Side-chain replacements in a minibinder against a Trinickia DUF3757 domain-containing protein

The starting design was a 77-residue minibinder that lay against the DUF3757 domain-containing protein from Trinickia mainly through its first helix and first strand. All structures and effects described here were computed, so a prediction, not an assay, decided each outcome.

Target: MPNLNRYVRAVSLLCVIAVGHAEATTLTGIFSGQGRPCWGRLRLTSKTIEWTTPYSACKATAYDVVEQDLKSKAPIASYRLKQRNSACRFPYISVKFDPAYPDYWQLVGYASKKAFEQRKEDGPEQQDQRLECSARKLE

Starting design: MLNLSAEEKIDIFLDELEELGIKIEGFDRPLGVDELASIVFNEENAKKIREKLSKLKVGESVEIELNGHIITFEKIA

Folding the sequences together gives this model.
Amino acid sequence: MPNLNRYVRAVSLLCVIAVGHAEATTLTGIFSGQGRPCWGRLRLTSKTIEWTTPYSACKATAYDVVEQDLKSKAPIASYRLKQRNSACRFPYISVKFDPAYPDYWQLVGYASKKAFEQRKEDGPEQQDQRLECSARKLE
Amino acid sequence: MLNLSAEEKIDIFLDELEELGIKIEGFDRPLGVDELASIVFNEENAKKIREKLSKLKVGESVEIELNGHIITFEKIA
């Protein structure tokens, strides 16, 4: 069975060079996954999330924000997908940034609500129920 | 194993990409496991992919239209 992607790198969120800066109140972007099970893109808008990898195809859908802290040094947002298609393995998705690895963001797909609720636990049982991806933020 | 699963076909294809230093960068729209496996195991598609990927230099990307889907490949090594 394929293991979860172990890349821990994330793309730094760059400051705007223009005269003014806007604080993010909603996370958006296009994220390109590193590592074989993570290849592909996650597309996040203010209204929809879409995530395609070689092994899971999450069609664009509305989401509920179930966790968000975008103002800390380690921004995180977590989403519950509202209309999950059958080829989509992840009813819950997190997008987060670790400043220790500024080149990458981390994308996490949780196979169930229970897997998401156990997201701070890190045993082999929990790791088997999630996909963890390092990703470059393209936009 | 004469009857490969969709996932086994994808594994084989991704192994070949890794040997070439190539990753999949993105898909223009969602593409299910069975659909992707069918695309990459088709002889005409495989020939088209090989031809276009052979011309890539490190750092370059190419979009390839396959069965009405656009898949972006990037040469990373």
């Amino acid at each position: 069975m394929p293991n979860l992607n172990r890349y821990v790198r994330a793309v730094s969120l760059l400051c705007v060079i223009a005269v003014g800066h806007a604080e993010a109140t909603t996370l958006t972007g296009i994220f390109s996954g590193q590592g074989r099970p993570c290849w592909g893109r996650l597309r996040l808008t203010s209204k929809t999330i879409e995530w395609t990898t070689p092994y899971s195809a999450c069609k664009a859908t509305a989401y509920d924000v179930v966790e968000q802290d975008l103002k800390s040094k380690a921004p995180i947002a977590s989403y519950r997908l509202k209309q999950r298609n059958s080829a989509c393995r992840f009813p819950y998705i997190s997008v987060k940034f670790d400043p220790a690895y500024p080149d990458y963001w981390q994308l996490v797909g949780y196979a169930s609500k229970k897997a998401f609720e156990q997201r701070k636990e890190d045993g082999p049982e929990q790791q088997d129920q999630r996909l963890e991806c390092s990703a470059r933020k393209l936009e | 194993m004469l009857n490969l699963s969709a996932e086994e076909k994808i594994d084989i294809f991704l192994d070949e990409l890794e040997e070439l230093g190539i990753k999949i960068e993105g898909f223009d729209r969602p593409l299910g496991v069975d659909e992707l496996a069918s695309i990459v195991f088709n002889e005409e598609n495989a020939k088209k992919i090989r031809e276009k990927l052979s011309k890539l230099k490190v750092g370059e990307s190419v979009e390839i239209e396959l069965n009405g889907h656009i898949i972006t490949f990037e040469k990373i090594a």

On the binder's first helix, I10, L14 and L17 covered a patch formed by target W39, P54 and Y55, while D11, D15 and E18 made salt bridges with target R36. The first strand, including K23, I24, E25 and F27, ran past target W39 to R43. Each mutant was compared with the best design up to that point, called the parent sequence.

1. L14E replaced a leucine in the first helix that packed against target R36, W39, P54 and Y55. Predicted affinity was much lower, and no reliable binding mode emerged. Burying a carboxylate against this largely nonpolar patch probably cost more than the nearby arginine could repay.

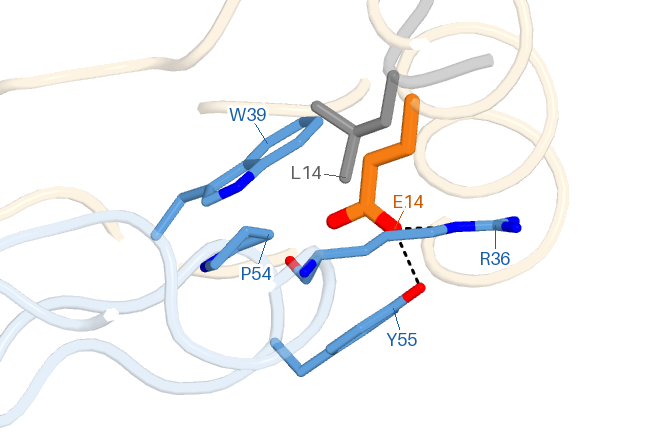
L14E beside target R36, W39, P54 and Y55, with the old side chain gray, the new one orange and target residues blue. Each close-up shows one of several predicted models, with close polar atoms joined by dashes; the text follows the consensus of the predictions, so the two can differ.

2. D15K, K23L and V33Y were made together. Binder D15 had paired with target R36, K23 had hydrogen-bonded to the target G33 backbone and lain on W39, and V33, in the second helix, had touched target Y55. The mutant was a far poorer predicted binder and could not be placed with confidence. Charge repulsion, a lost hydrogen bond or crowding could each have contributed.

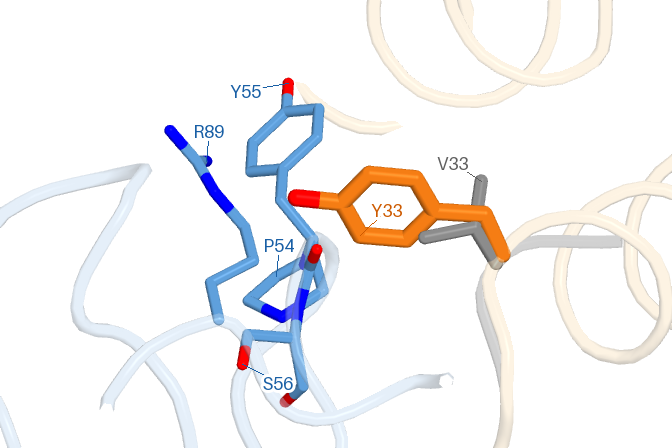
V33Y, overlaid on the parent pose, near target P54, Y55, S56 and R89.

3. L31I altered a loop residue that only grazed target T52 and A57. This gave a better predicted binder, which became the parent sequence. The isoleucine made the same faint contacts, but binder I10 now also reached target P54, so the benefit may have come from a small change in how the binder sat.

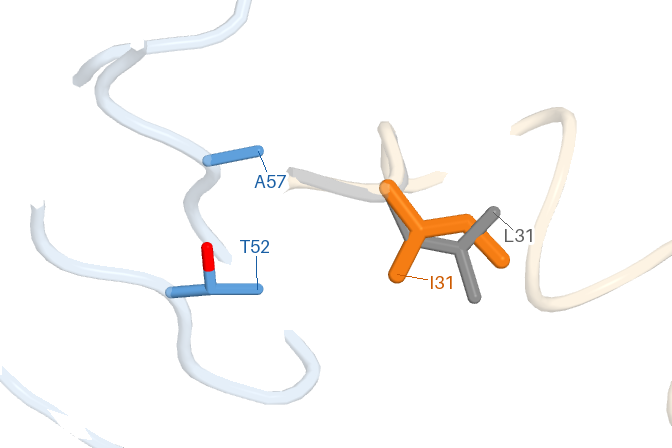
L31I near target T52 and A57.

4. I24V shortened a first-strand side chain that rested on target W39. Predicted affinity fell. Valine still touched W39 and gained a backbone hydrogen bond with target G40, but with one carbon fewer it may have filled the space less well.

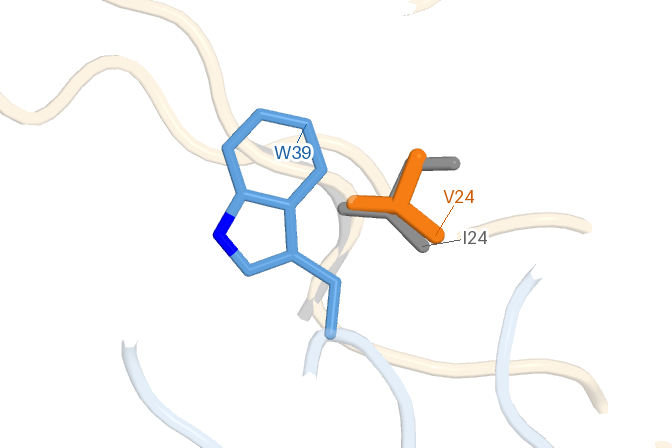
I24V against target W39.

5. K23D reversed the charge of the lysine that bonded to the target G33 backbone and lay on W39, close to the like-charged target R136. The mutant was a much poorer predicted binder, with no dependable placement. Aspartate cannot donate that hydrogen bond and has little chain to lay on a ring, which probably outweighed any relief of repulsion.

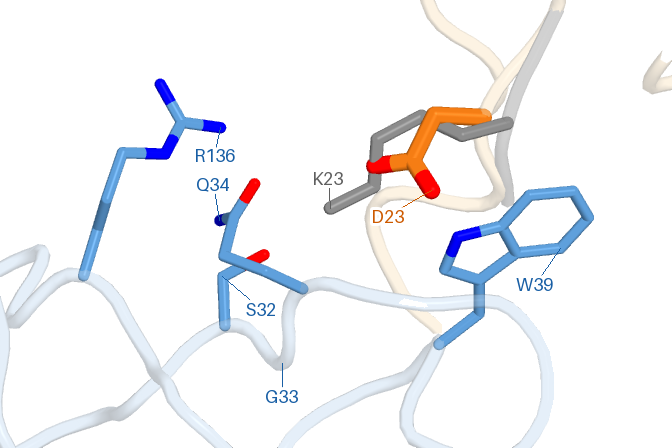
K23D, overlaid on the parent pose, near target G33, W39 and R136.

6. I10E put a charge in the first helix where isoleucine had packed on target P54 and Y55. Predicted affinity dropped steeply, and the pose became uncertain. As at binder position 14, an acid seemed ill-suited to covering these rings.

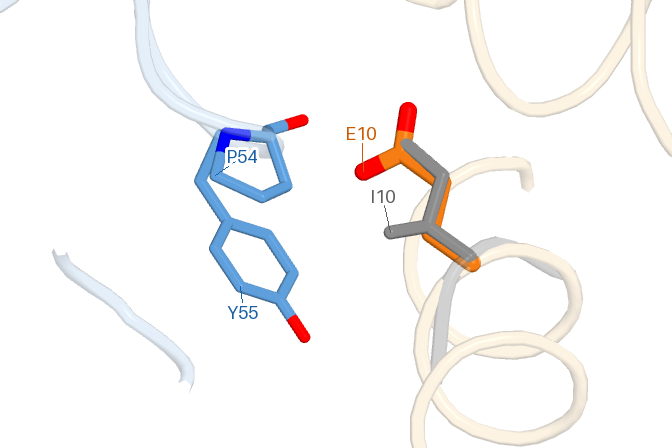
I10E, overlaid on the parent pose, beside target P54 and Y55.

7. E7D trimmed a first-helix glutamate that only brushed target Y55. The result was a far poorer predicted binder. The aspartate brushed target R36 instead, and the binder lost the packing of I10 on target P54 and of E18 on target W39, along with a backbone hydrogen bond between D11 and target R36. The helix may have shifted, although the faint contacts at position 7 did not explain why.

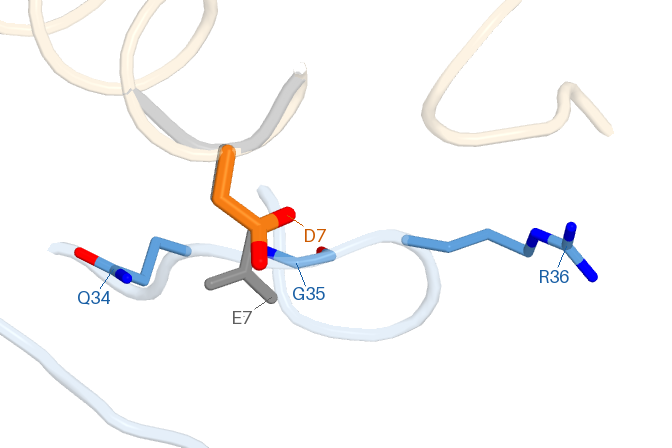
E7D near target Q34, G35 and R36, with the parent binder overlaid on the mutant pose.

8. D28R replaced a loop aspartate in marginal contact with target R43. Predicted affinity was far lower, and no convincing complex formed. Repulsion between the arginines was a plausible cause.

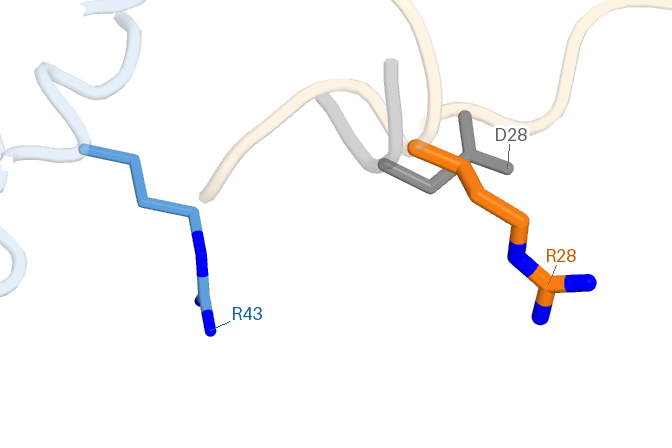
D28R near target R43.

9. I10M exchanged the isoleucine on target P54 and Y55 for an unbranched side chain. Predicted affinity rose, and the replacement was carried forward. Methionine kept both contacts, although binder D11 lost its salt bridge with target R36. Being flexible and, unlike glutamate, nonpolar, it may have fitted the rings more closely.

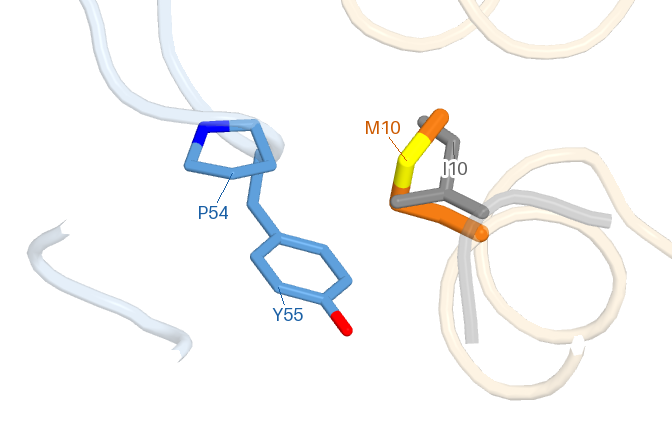
I10M against target P54 and Y55.

10. K23Y placed an aromatic ring where lysine had met the target G33 backbone and W39. This mutant was a much poorer predicted binder and lacked a trustworthy pose. Together with the aspartate and leucine mutants, it suggested that the site needed lysine's slender chain and terminal amine.

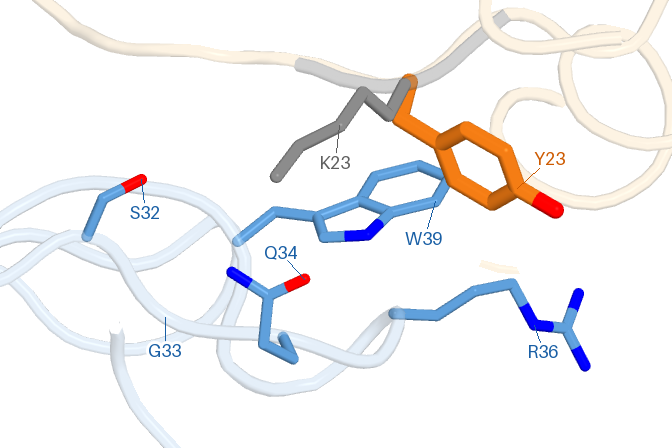
K23Y, overlaid on the parent pose, near target S32, G33 and W39.

11. N3G changed a loop residue near the binder's N terminus that had no lasting contact with the target. Predicted affinity was essentially unchanged, and the parent sequence was retained. Glycine likewise stayed out of the interface.

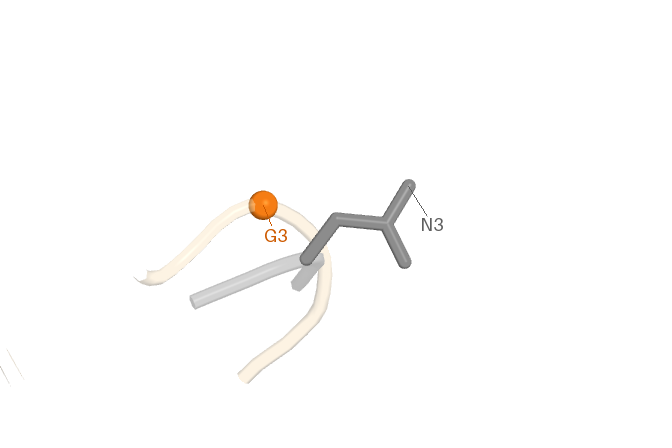
N3G, with no target residue close enough to be drawn.

12. E16P, G26E and T72V were combined. Binder E16, in the first helix, and T72, in the third strand, had no persistent target contacts, while G26, in the first strand, skimmed target G40 and R41. The mutant was a better predicted binder and became the parent sequence with all three replacements. E26 packed on target R41 and formed salt bridges with R41 and R43, whereas P16 and V72 stayed clear of the target. Binder E25 gained packing on target R41 and F27 on target P54, while L17 left target W39. The new salt bridges offered a likely explanation, but no replacement was tested alone.

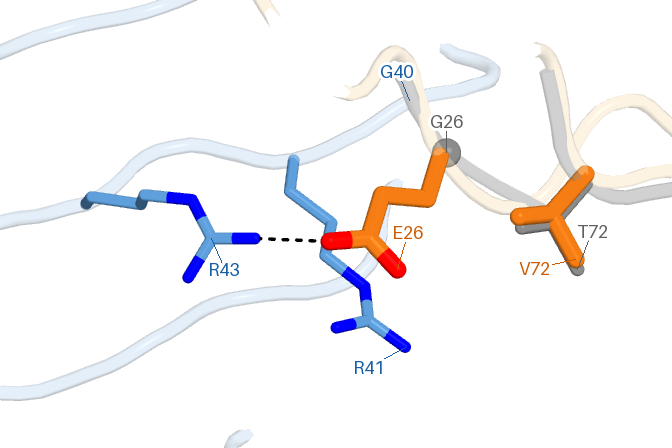
G26E and T72V, shown with target G40, R41 and R43.

13. M10V, F27P and I31V were introduced at once. Binder M10 had covered target P54 and Y55, F27 had packed from the first strand onto target G40, T52, T53 and P54, and I31 had grazed target T52 and A57. Predicted affinity fell sharply, leaving no reliable pose. Each replacement removed nonpolar bulk, and proline may also have distorted the strand, but their effects could not be separated.

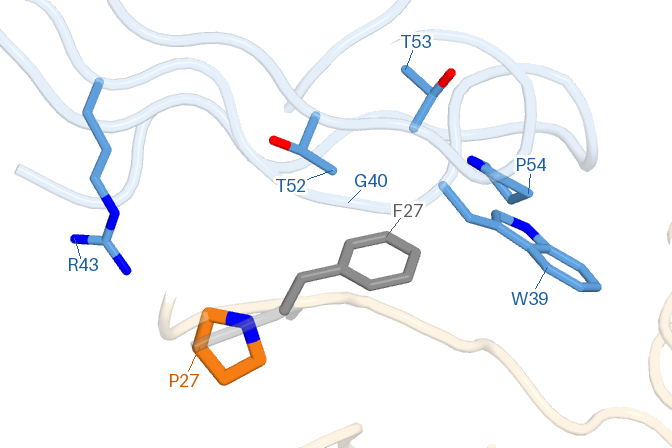
F27P, overlaid on the parent pose, near target G40, T52, T53 and P54.

14. E7K, M10Y and L14M all altered the first helix. Binder E7 had lightly touched target Y55 and R89, M10 had packed on target P54 and Y55, and L14 on target R36, W39, P54 and Y55. A far poorer predicted binder resulted, with its placement unresolved. Lysine may have been repelled by target R89, or the other two side chains may have fitted badly.

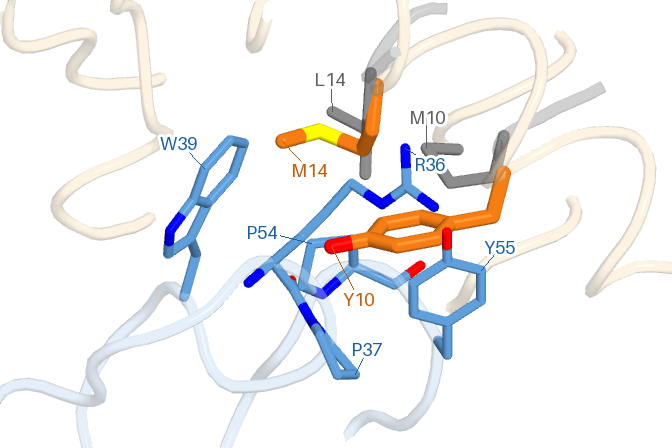
L14M and M10Y, overlaid on the parent pose, near target R36, W39, P54 and Y55.

15. F27E substituted an acid for the ring resting on target G40, T52, T53 and P54. Predicted affinity was greatly reduced, and no clear binding mode remained. This site apparently needed a large nonpolar side chain, even though the binder positions just before it accommodated acids.

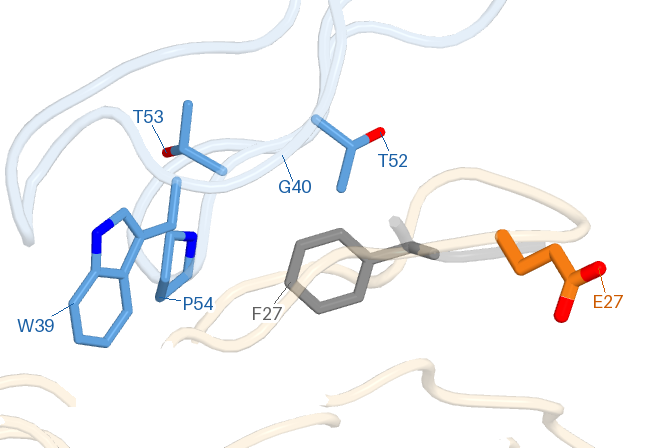
F27E, overlaid on the parent pose, near target G40, T52, T53 and P54.

16. I24V was made in the current parent sequence, where isoleucine both packed on target W39 and shared a backbone hydrogen bond with target G40. The mutant was a much poorer predicted binder. Valine preserved both interactions, and binder P30 gained contact with target A57, so the contacts did not explain the loss. Looser packing remained a possibility.

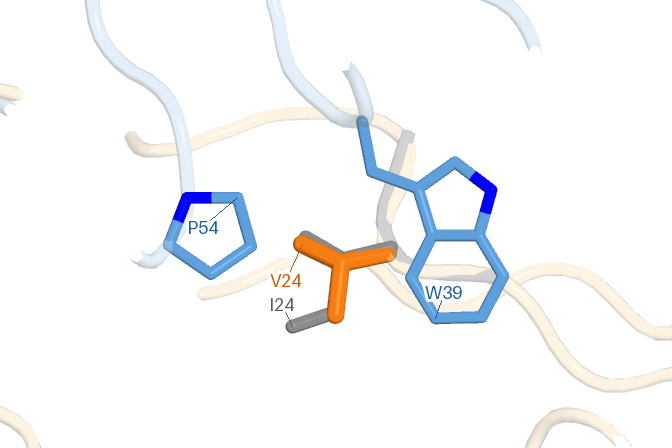
I24V near target W39 and P54.

17. E25K reversed a first-strand charge that hydrogen-bonded to target S32 and both packed and paired with target R41. Predicted affinity was far lower, and the binder found no well-defined position. Lysine presumably turned attraction to R41 into repulsion.

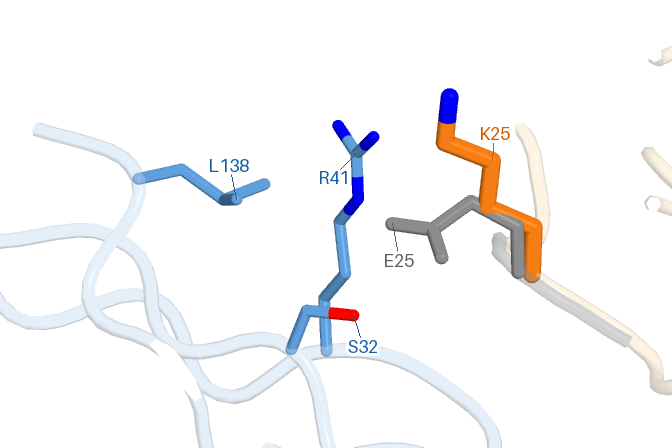
E25K, overlaid on the parent pose, near target S32, R41 and L138.

18. E18M neutralized a first-helix glutamate that packed on target R36 and W39 and formed a salt bridge with R36. The mutant was a far poorer predicted binder. Methionine kept the packing, binder D11 regained its bridge to target R36, and P30 reached target A57. These gains apparently could not replace the charge pair at position 18.

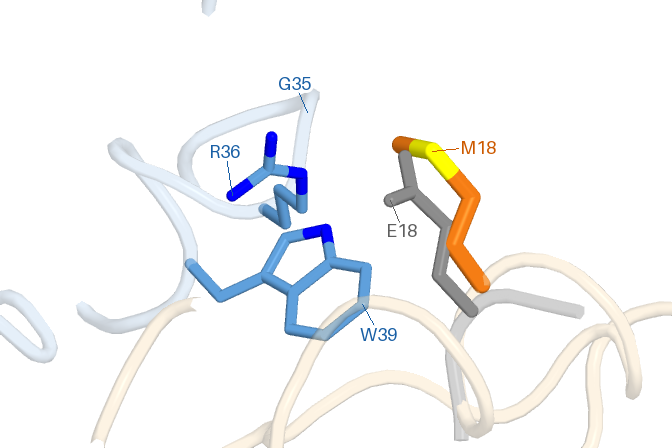
E18M near target G35, R36 and W39.

The best design came from mutant 12 and carried I10M, E16P, G26E, L31I and T72V. It was a far better predicted binder than the starting design, and its interface was modelled with confidence.

Final design: MLNLSAEEKMDIFLDPLEELGIKIEEFDRPIGVDELASIVFNEENAKKIREKLSKLKVGESVEIELNGHIIVFEKIA

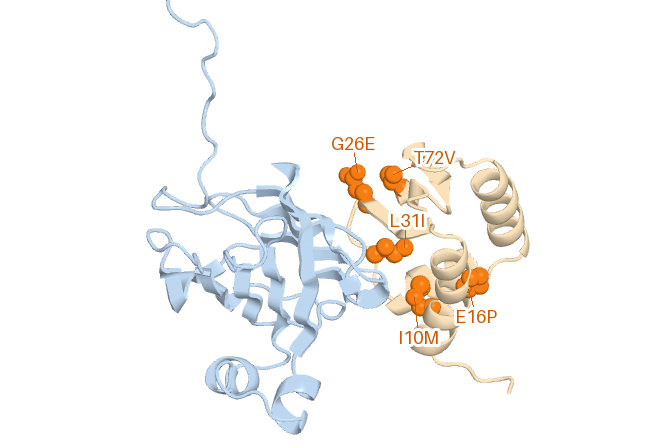
The final complex, with the target pale blue, the binder pale orange and side chains that differ from the start as orange spheres.

Overall, the predictions favored a nonpolar core bordered by acids. The core comprised binder M10 and L14 over target P54 and Y55, L14 and I24 on target W39, and F27 on target G40 and T52 to P54. Methionine was preferred to isoleucine at position 10, and isoleucine to valine at 24 and to leucine at 31. Around the core, the predictions favored binder E18 facing target R36 and E25 facing target R41. Binder D15 and E26 added salt bridges to target arginines, though neither was varied alone. Binder position 23 favored lysine, which reached the target G33 backbone. The replacements to avoid were acids at 10, 14 or 27, positive charge at 25 or 28, loss of K23 or of the charge at 18, and even the conservative shortening of E7 or I24.